# Substitutions in a minibinder against a Spo0A C-terminal domain protein

The binder covers a surface of helices and connecting loops, where exposed nonpolar side chains lie beside acidic ones. The target is a Bacillota protein containing a sporulation initiation factor Spo0A C-terminal domain, and the binder is a 64-residue miniprotein. All structures and outcomes here are computed predictions, and none comes from an assay.

Target sequence: MGSRRAVAVEYLLSLGFKPGNSGFYYLSDLITMRLSGEEIAPLSTCGYPKVGRKYKKSAATVDKSIQNAISGAWMRGDIDTLYLQFGNTVSSDRGKPGNLQFVFQACENLRCSRISGSGNEK

Starting binder: MSLYERALKSGRMRKRLKFLREALKPDEPATPTVTDLETGERAAITFRKAPDGTVTFTVERIPQ

Predicted complex (target, then binder):
């Protein structure tokens, strides 16, 4: 019924995302779709149109909203937590992950956390 | 060495500063936290963009 989506929502909140941001919900859906095995890549021709149809938004709007949501989390979130969980996705050019890289890494992080029950400590 | 001093010298802080210099707006501070993953010690670092464009910061330790 949405338990996988609820897990994605709680995870994003833990990283510093705000629930009032449209991009937060678009990310929650993309993460849920990928965890369910649904294809989302490439985002421009696959994931964004799928989300856009649900919310009656263009792919470009979905893209920008997600970029803004990630930027907000990168301004508010714990530096060490974000580095630990996403550091390999951050280029020196931007200082934050790209949209697809973020979604893929978030899915991997959730799979690892689910397996261990408290595996954030390794 | 204090928690914030260790964070400030790290490569991850350099990448975060690059992002903040471009994204931070004057009079809209950002207050991420830092965590020493071994001790659990935490601090809040408030970054501000001065009128001349420089980024300054203040640090507040978060009690455990």
């Amino acid at each position: 019924m949405g338990s996988r989506r609820a897990v994605a929502v709680e995870y994003l909140l833990s990283l510093g995302f705000k629930p009032g941001n449209s991009g937060f919900y678009y990310l929650s859906d993309l993460i849920t779709m990928r965890l369910s095995g649904e294809e989302i890549a490439p985002l421009s021709t696959c994931g964004y149109p799928k989300v856009g149809r649900k919310y009656k938004k263009s792919a470009a709007t979905v893209d920008k909203s997600i970029q803004n949501a990630i930027s907000g989390a990168w301004m508010r979130g714990d530096i060490d937590t974000l580095y630990l969980q996403f550091g390999n996705t951050v280029s020196s050019d931007r200082g934050k992950p790209g949209n697809l890289q973020f979604v893929f890494q978030a899915c991997e992080n959730l799979r690892c956390s689910r397996i261990s029950g408290s595996g954030n400590e390794k | 060495m204090s928690l914030y001093e260790r964070a400030l010298k790290s490569g991850r802080m350099r990448k975060r500063l690059k992002f903040l210099r471009e994204a931070l707006k004057p009079d809209e501070p950002a207050t991420p936290t830092v965590t020493d993953l071994e001790t659990g010690e935490r601090a809040a670092i408030t970054f501000r963009k001065a009128p001349d464009g420089t980024v300054t910061f203040t640090v507040e330790r978060i009690p455990q």

Each variant is built from, and compared with, the best design so far, called the incumbent. Substituted residues are always the binder's.

1. K15, in the second helix, grazes the target's V90 and G95, and L37, in a loop, grazes its L84. Would swapping the incumbent for K15L/L37F improve predicted binding? Yes, it is an improvement, and this variant becomes the incumbent. L15 rests against the target's S92, and F37 against its D80 and L84. Both probably turn glancing contacts into closer packing, though their shares of the gain cannot be separated.

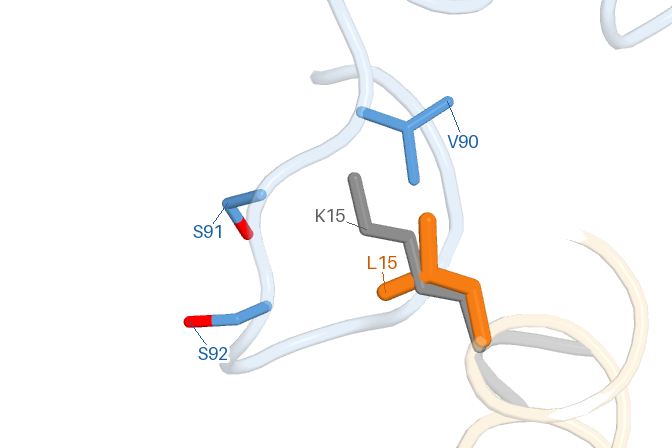
K15L near the target's V90, S91 and S92, with the old side chain gray, the new one orange and target residues blue. The close-ups each come from a single predicted structure, whose polar contacts are dashed; a bond that most other predictions lack is treated as absent in the text.

2. L17, in the second helix, makes no lasting target contact, while F37 lies against the target's D80 and L84. Does L17G/F37R favour or disfavour binding? It strongly disfavours predicted binding, leaving no reliable placement for the binder. Glycine may loosen the helix, and arginine may be a poor replacement for a ring beside leucine, even with an aspartate nearby.

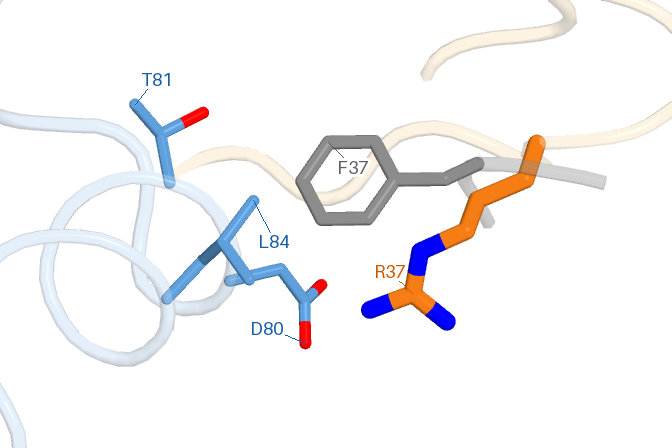
F37R overlaid on the incumbent's pose, with the target's D80, T81 and L84.

3. Helical M13 touches the target's I79, and loop residue P32 touches its M75 and I79. Does M13H/P32K weaken or strengthen the association? It weakens the predicted association greatly, and no credible complex emerges. Both substitutions bring polar groups to a nonpolar patch, and losing proline may also slacken the loop.

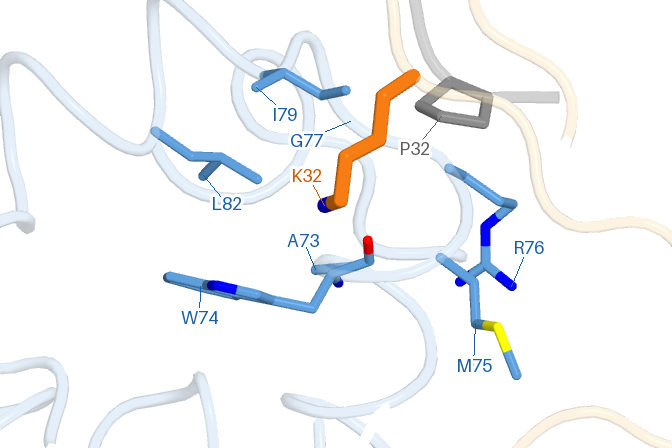
P32K overlaid on the incumbent's pose, near the target's M75, R76 and I79.

4. In the second helix, R12 forms a salt bridge with the target's D80 and leans on its I79 and Y83, while K18 meets its S92 and D93. What is the call on R12E/K18D: keep, cut or indifferent? Cut, since predicted binding worsens. E12 still touches the target's Y83 but puts a negative charge close to D80, and D18 only brushes the target's S92. Trading attraction for repulsion is a likely cause.

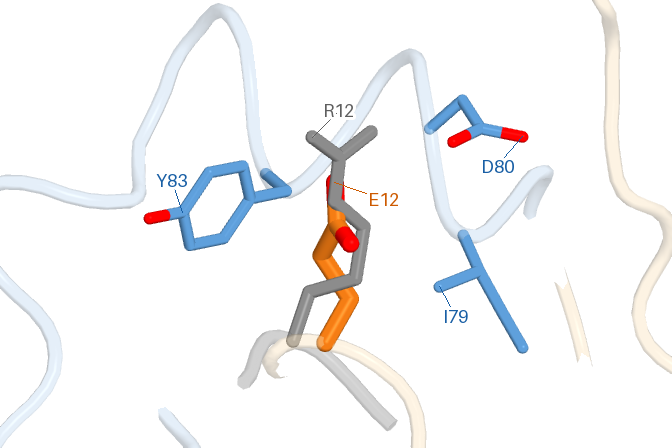
R12E beside the target's I79, D80 and Y83.

5. M13 touches the target's I79, and F19, on the same helix, sits among its S71, W74, M75, G95 and K96. Does M13V/F19W tend to improve or spoil binding? It improves predicted binding by a large margin and becomes the incumbent, retaining K15L/L37F. W19 keeps the same neighbours, while V13 only skims I79. The binder's L20 now meets the target's M75 and its R12 lies closer against D80, although its K18 leaves S92 and D93. The larger indole plausibly fills its site better, but valine's contribution is not isolated.

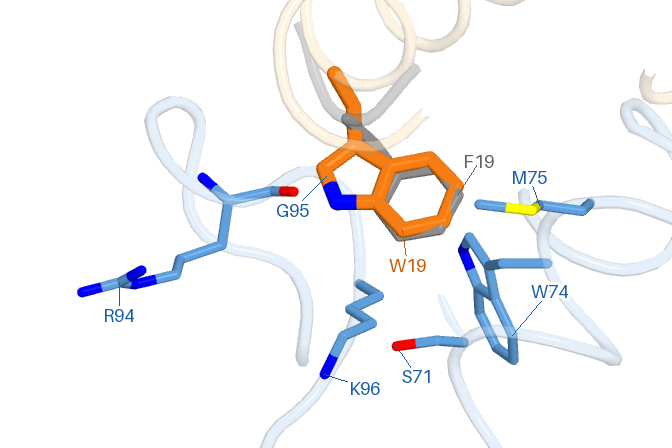
F19W among the target's S71, W74, M75, G95 and K96.

6. Loop residue A30 rests on the target's M75, and F37 on its D80 and L84. Would A30M/F37W be predicted to improve on the incumbent? No, it is a major setback, with no dependable binding arrangement. Both side chains grow, so crowding at either site could be responsible.

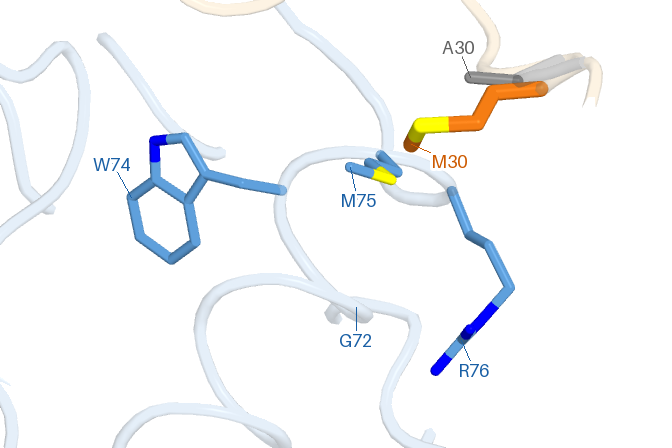
A30M overlaid on the incumbent's pose, near the target's W74, M75 and R76.

7. R12 bridges to the target's D80 and touches its Y83. V34, in the first strand, contacts the target's I79 and makes a backbone hydrogen bond to its D78. Is R12E/V34Y favourable or unfavourable? It is highly unfavourable in the prediction, which finds no convincing complex. Variant 4 also carried R12E yet stayed docked, so bulky tyrosine may add a problem of its own, although the rest of the binder differs too.

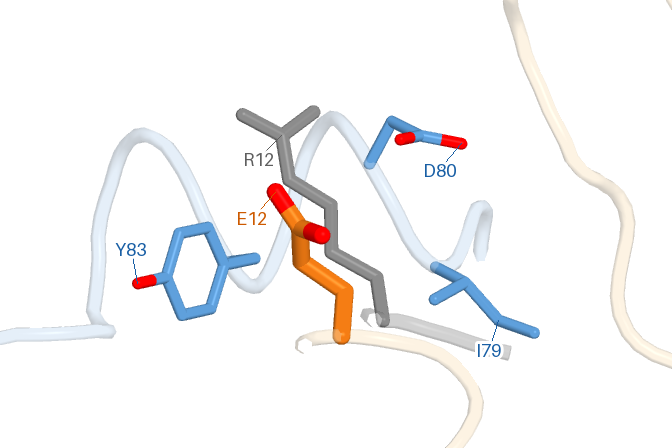
R12E with the target's I79, D80 and Y83.

8. R12 pairs with the target's D80, while A23, further along the helix, lightly touches its M75. Does R12H/A23Y strengthen or weaken the association? The modelled association is much weaker, and the binder's position becomes uncertain. Histidine is shorter than arginine and mostly uncharged, so it probably cannot sustain the salt bridge. Tyrosine may also be too large for alanine's place.

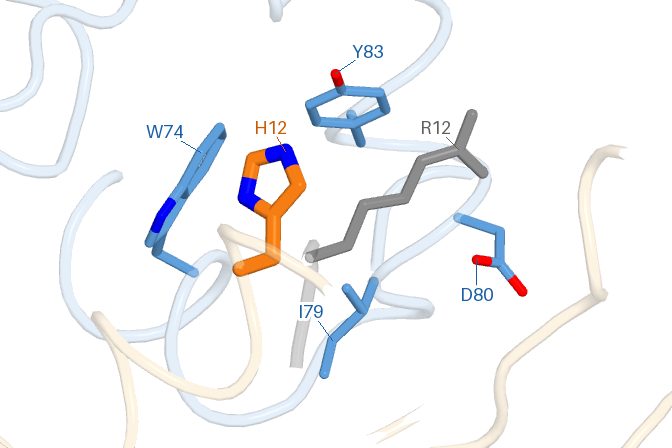
R12H near the target's W74, I79, D80 and Y83.

9. Loop residues L24 and T31 both brush the target's M75, and T31 also brushes its R76. Should L24F/T31D be kept or cut? Cut, because predicted binding falls sharply and no trustworthy pose remains. Such faint original contacts do not explain the loss, though a change in loop shape might.

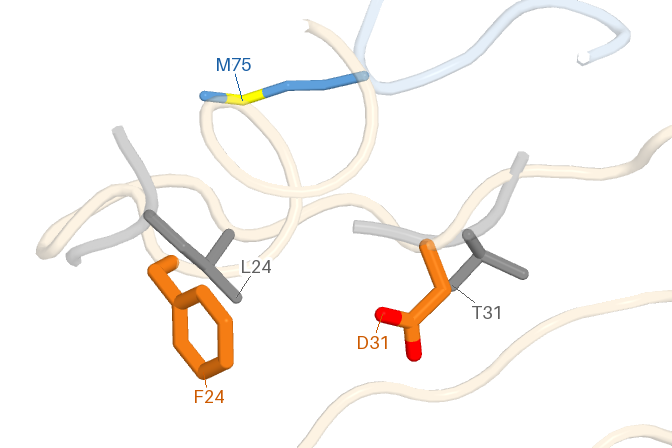
L24F and T31D overlaid on the incumbent's pose, beside the target's M75.

10. A30 rests on the target's M75, and F47, in the second strand, just reaches its I79. Is A30D/F47D likely to improve binding or spoil it? It spoils predicted binding badly, and the binder finds no well-defined site. Carboxylates are costly to bury against nonpolar side chains, and removing the F47 ring may also destabilize the binder's fold.

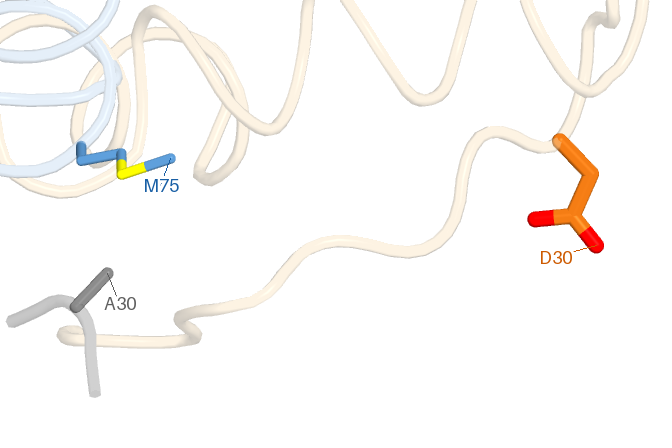
A30D overlaid on the incumbent's pose, beside the target's M75.

11. V34 lies against the target's I79 with its backbone bonded to D78, and R42, in the second strand, grazes that same aspartate. Would V34N/R42K make a better predicted binder? No, it is far worse, with no reliable docking. Lysine preserves the charge, so suspicion falls more on asparagine, which is polar and less suited to a strand than valine.

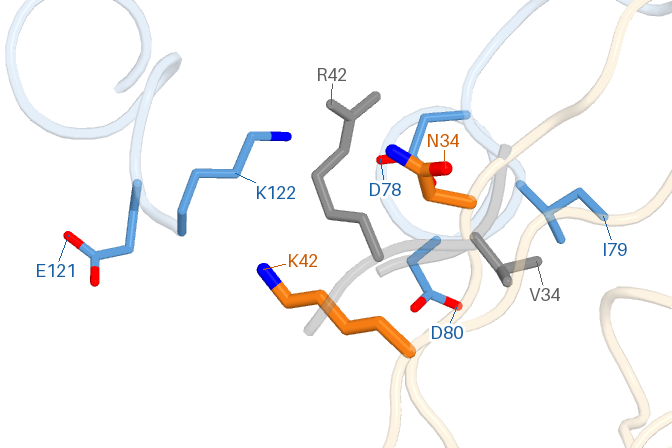
V34N and R42K, with the target's D78, I79 and D80.

12. R12 holds the salt bridge to the target's D80. Its helix neighbour R16 lies along the target's W74 and I79 and hydrogen-bonds to the W74 backbone. Does R12Q/R16M favour binding or disfavour it? It heavily disfavours computed binding, and the complex is left unresolved. Glutamine lacks the charge and methionine's side chain cannot donate the hydrogen bond, so two polar anchors are probably lost together.

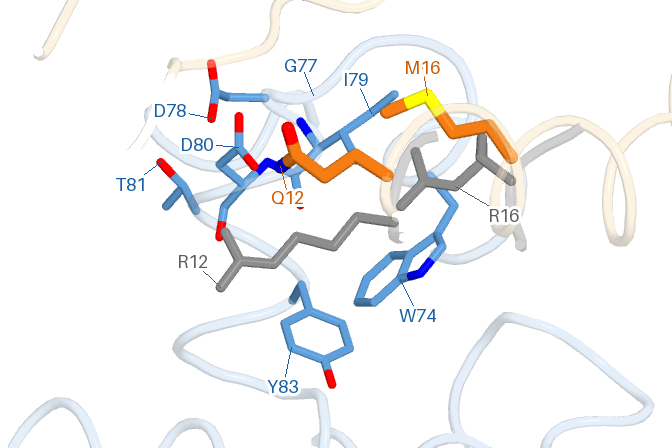
R12Q and R16M overlaid on the incumbent's pose, near the target's W74, I79, D80 and Y83.

13. On the second strand, R42 makes slight contact with the target's D78, and F47 with its I79. Does R42E/F47M weaken or strengthen the association? It is predicted to weaken it severely, with no settled pose. The small contacts alone do not account for this, but glutamate could repel D78, and methionine could support the fold less well than a ring.

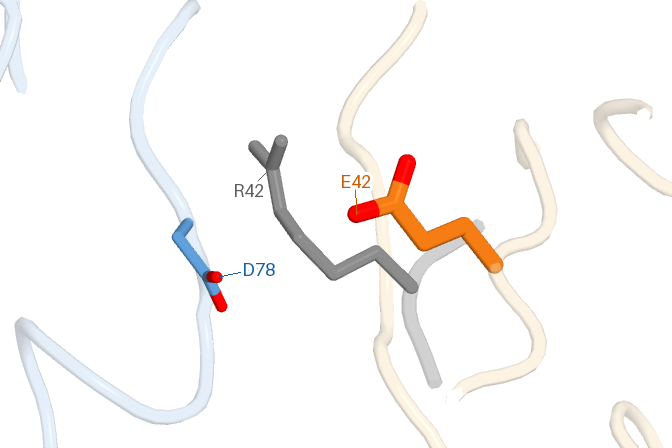
R42E near the target's D78.

14. A30 contacts the target's M75, and V34 its D78 and I79. Is A30Y/V34M one to keep or to cut? Cut, as predicted binding is far poorer and the placement unreliable. Methionine remains nonpolar but lacks valine's compact branched shape, and tyrosine is much larger than alanine. Both positions may have little spare room.

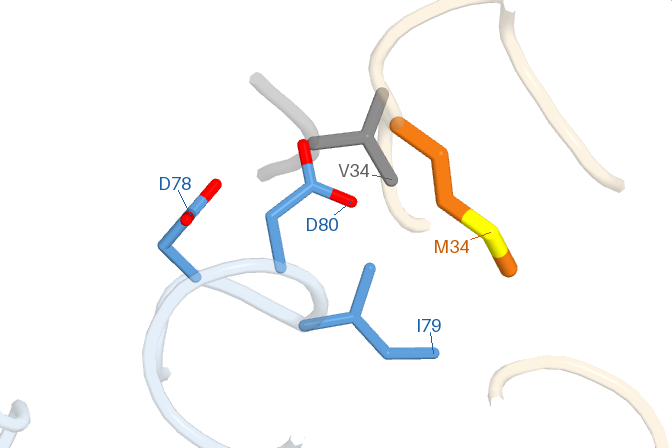
V34M beside the target's D78, I79 and D80.

15. P32 nestles against the target's M75 and I79, while R42 skims its D78. Will P32E/R42Y tend to improve or spoil binding? It spoils modelled binding markedly, yielding no believable complex. As in variant 3, a flexible charged residue replaces proline. Variants with either charge fare badly, which suggests that the rigid nonpolar ring matters, though each carries a second substitution.

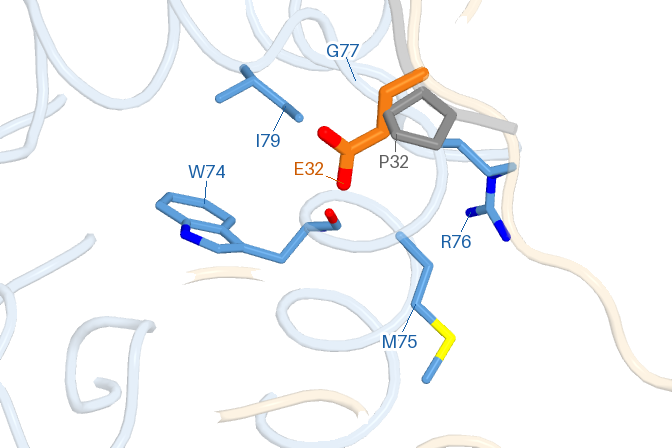
P32E overlaid on the incumbent's pose, near the target's M75, R76 and I79.

16. In the first strand, T33 and T35 both hydrogen-bond to the target's D78. T33 also pairs backbone to backbone with the target's I79, and the T35 backbone bonds to its D78 and D80. Would T33E/T35K improve on the incumbent's predicted binding? No, it is a large setback, and no firm pose survives. Both hydroxyls disappear and glutamate brings a like charge toward D78, which probably disrupts the strand pairing.

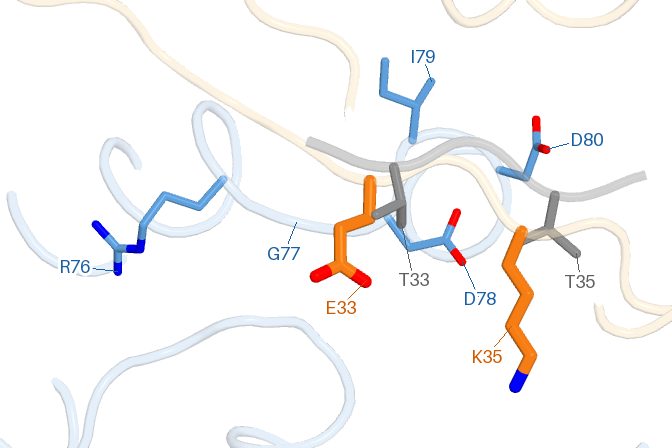
T33E and T35K along the target's D78, I79 and D80.

17. F37 lies on the target's D80 and L84, and F47 grazes its I79. Does F37W/F47V favour or disfavour binding? It strongly disfavours predicted binding, although the binder still docks. W37 keeps the target's D80 but loses L84, and V47 has no lasting target contact, while the binder's V13 settles against I79. Tryptophan may fit this site poorly, consistent with variant 6, but the smaller residue at 47 could also be responsible.

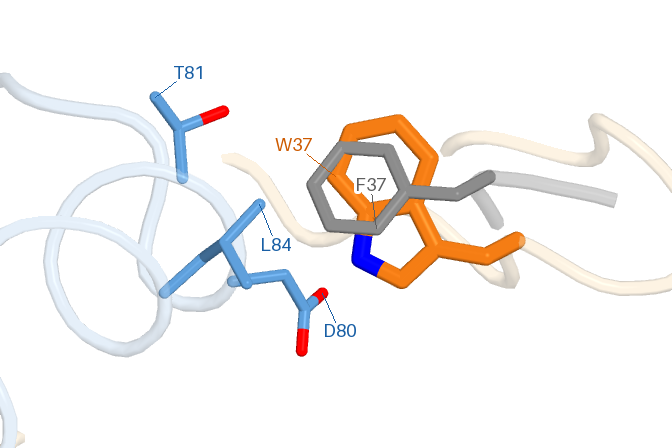
F37W with the target's D80, T81 and L84.

The best design is variant 5, which carries M13V, K15L, F19W and L37F. It is predicted to bind far better than the start, and its interface is modelled with confidence.

Final binder: MSLYERALKSGRVRLRLKWLREALKPDEPATPTVTDFETGERAAITFRKAPDGTVTFTVERIPQ

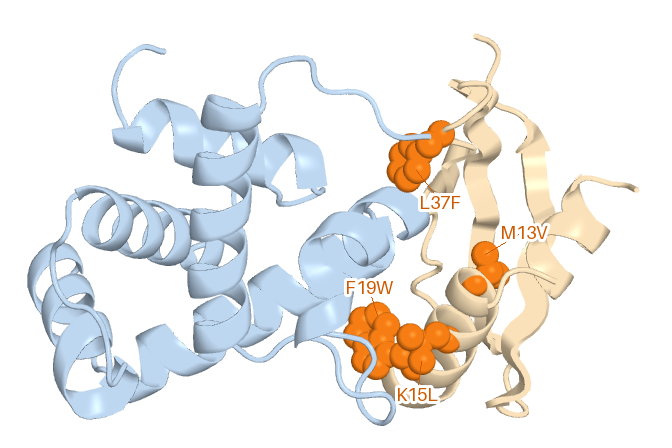
The final complex, with the target pale blue, the binder pale orange and side chains that differ from the start as orange spheres.

The predictions favour a binder that covers the target's W74, M75 and I79 with nonpolar groups while satisfying its D78 and D80. On the binder's helix, that means tryptophan at 19, leucine at 20, arginine at 12 for the salt bridge to D80, and arginine at 16 for the W74 backbone. The binder's T33, V34 and T35 provide a strand that pairs with the target's residues 78 to 80, with hydroxyls for D78. Small A30 and rigid P32 suit the target's M75, and phenylalanine at 37 reaches its L84.

The predictions argue against acidic side chains near the target's aspartates, charges against its nonpolar patch, and extra bulk at binder positions 23, 30, 34 and 37. They also favour leaving the binder's R42 and F47 in place despite their faint contacts. Because every variant changes two residues, these preferences for single positions remain inferences.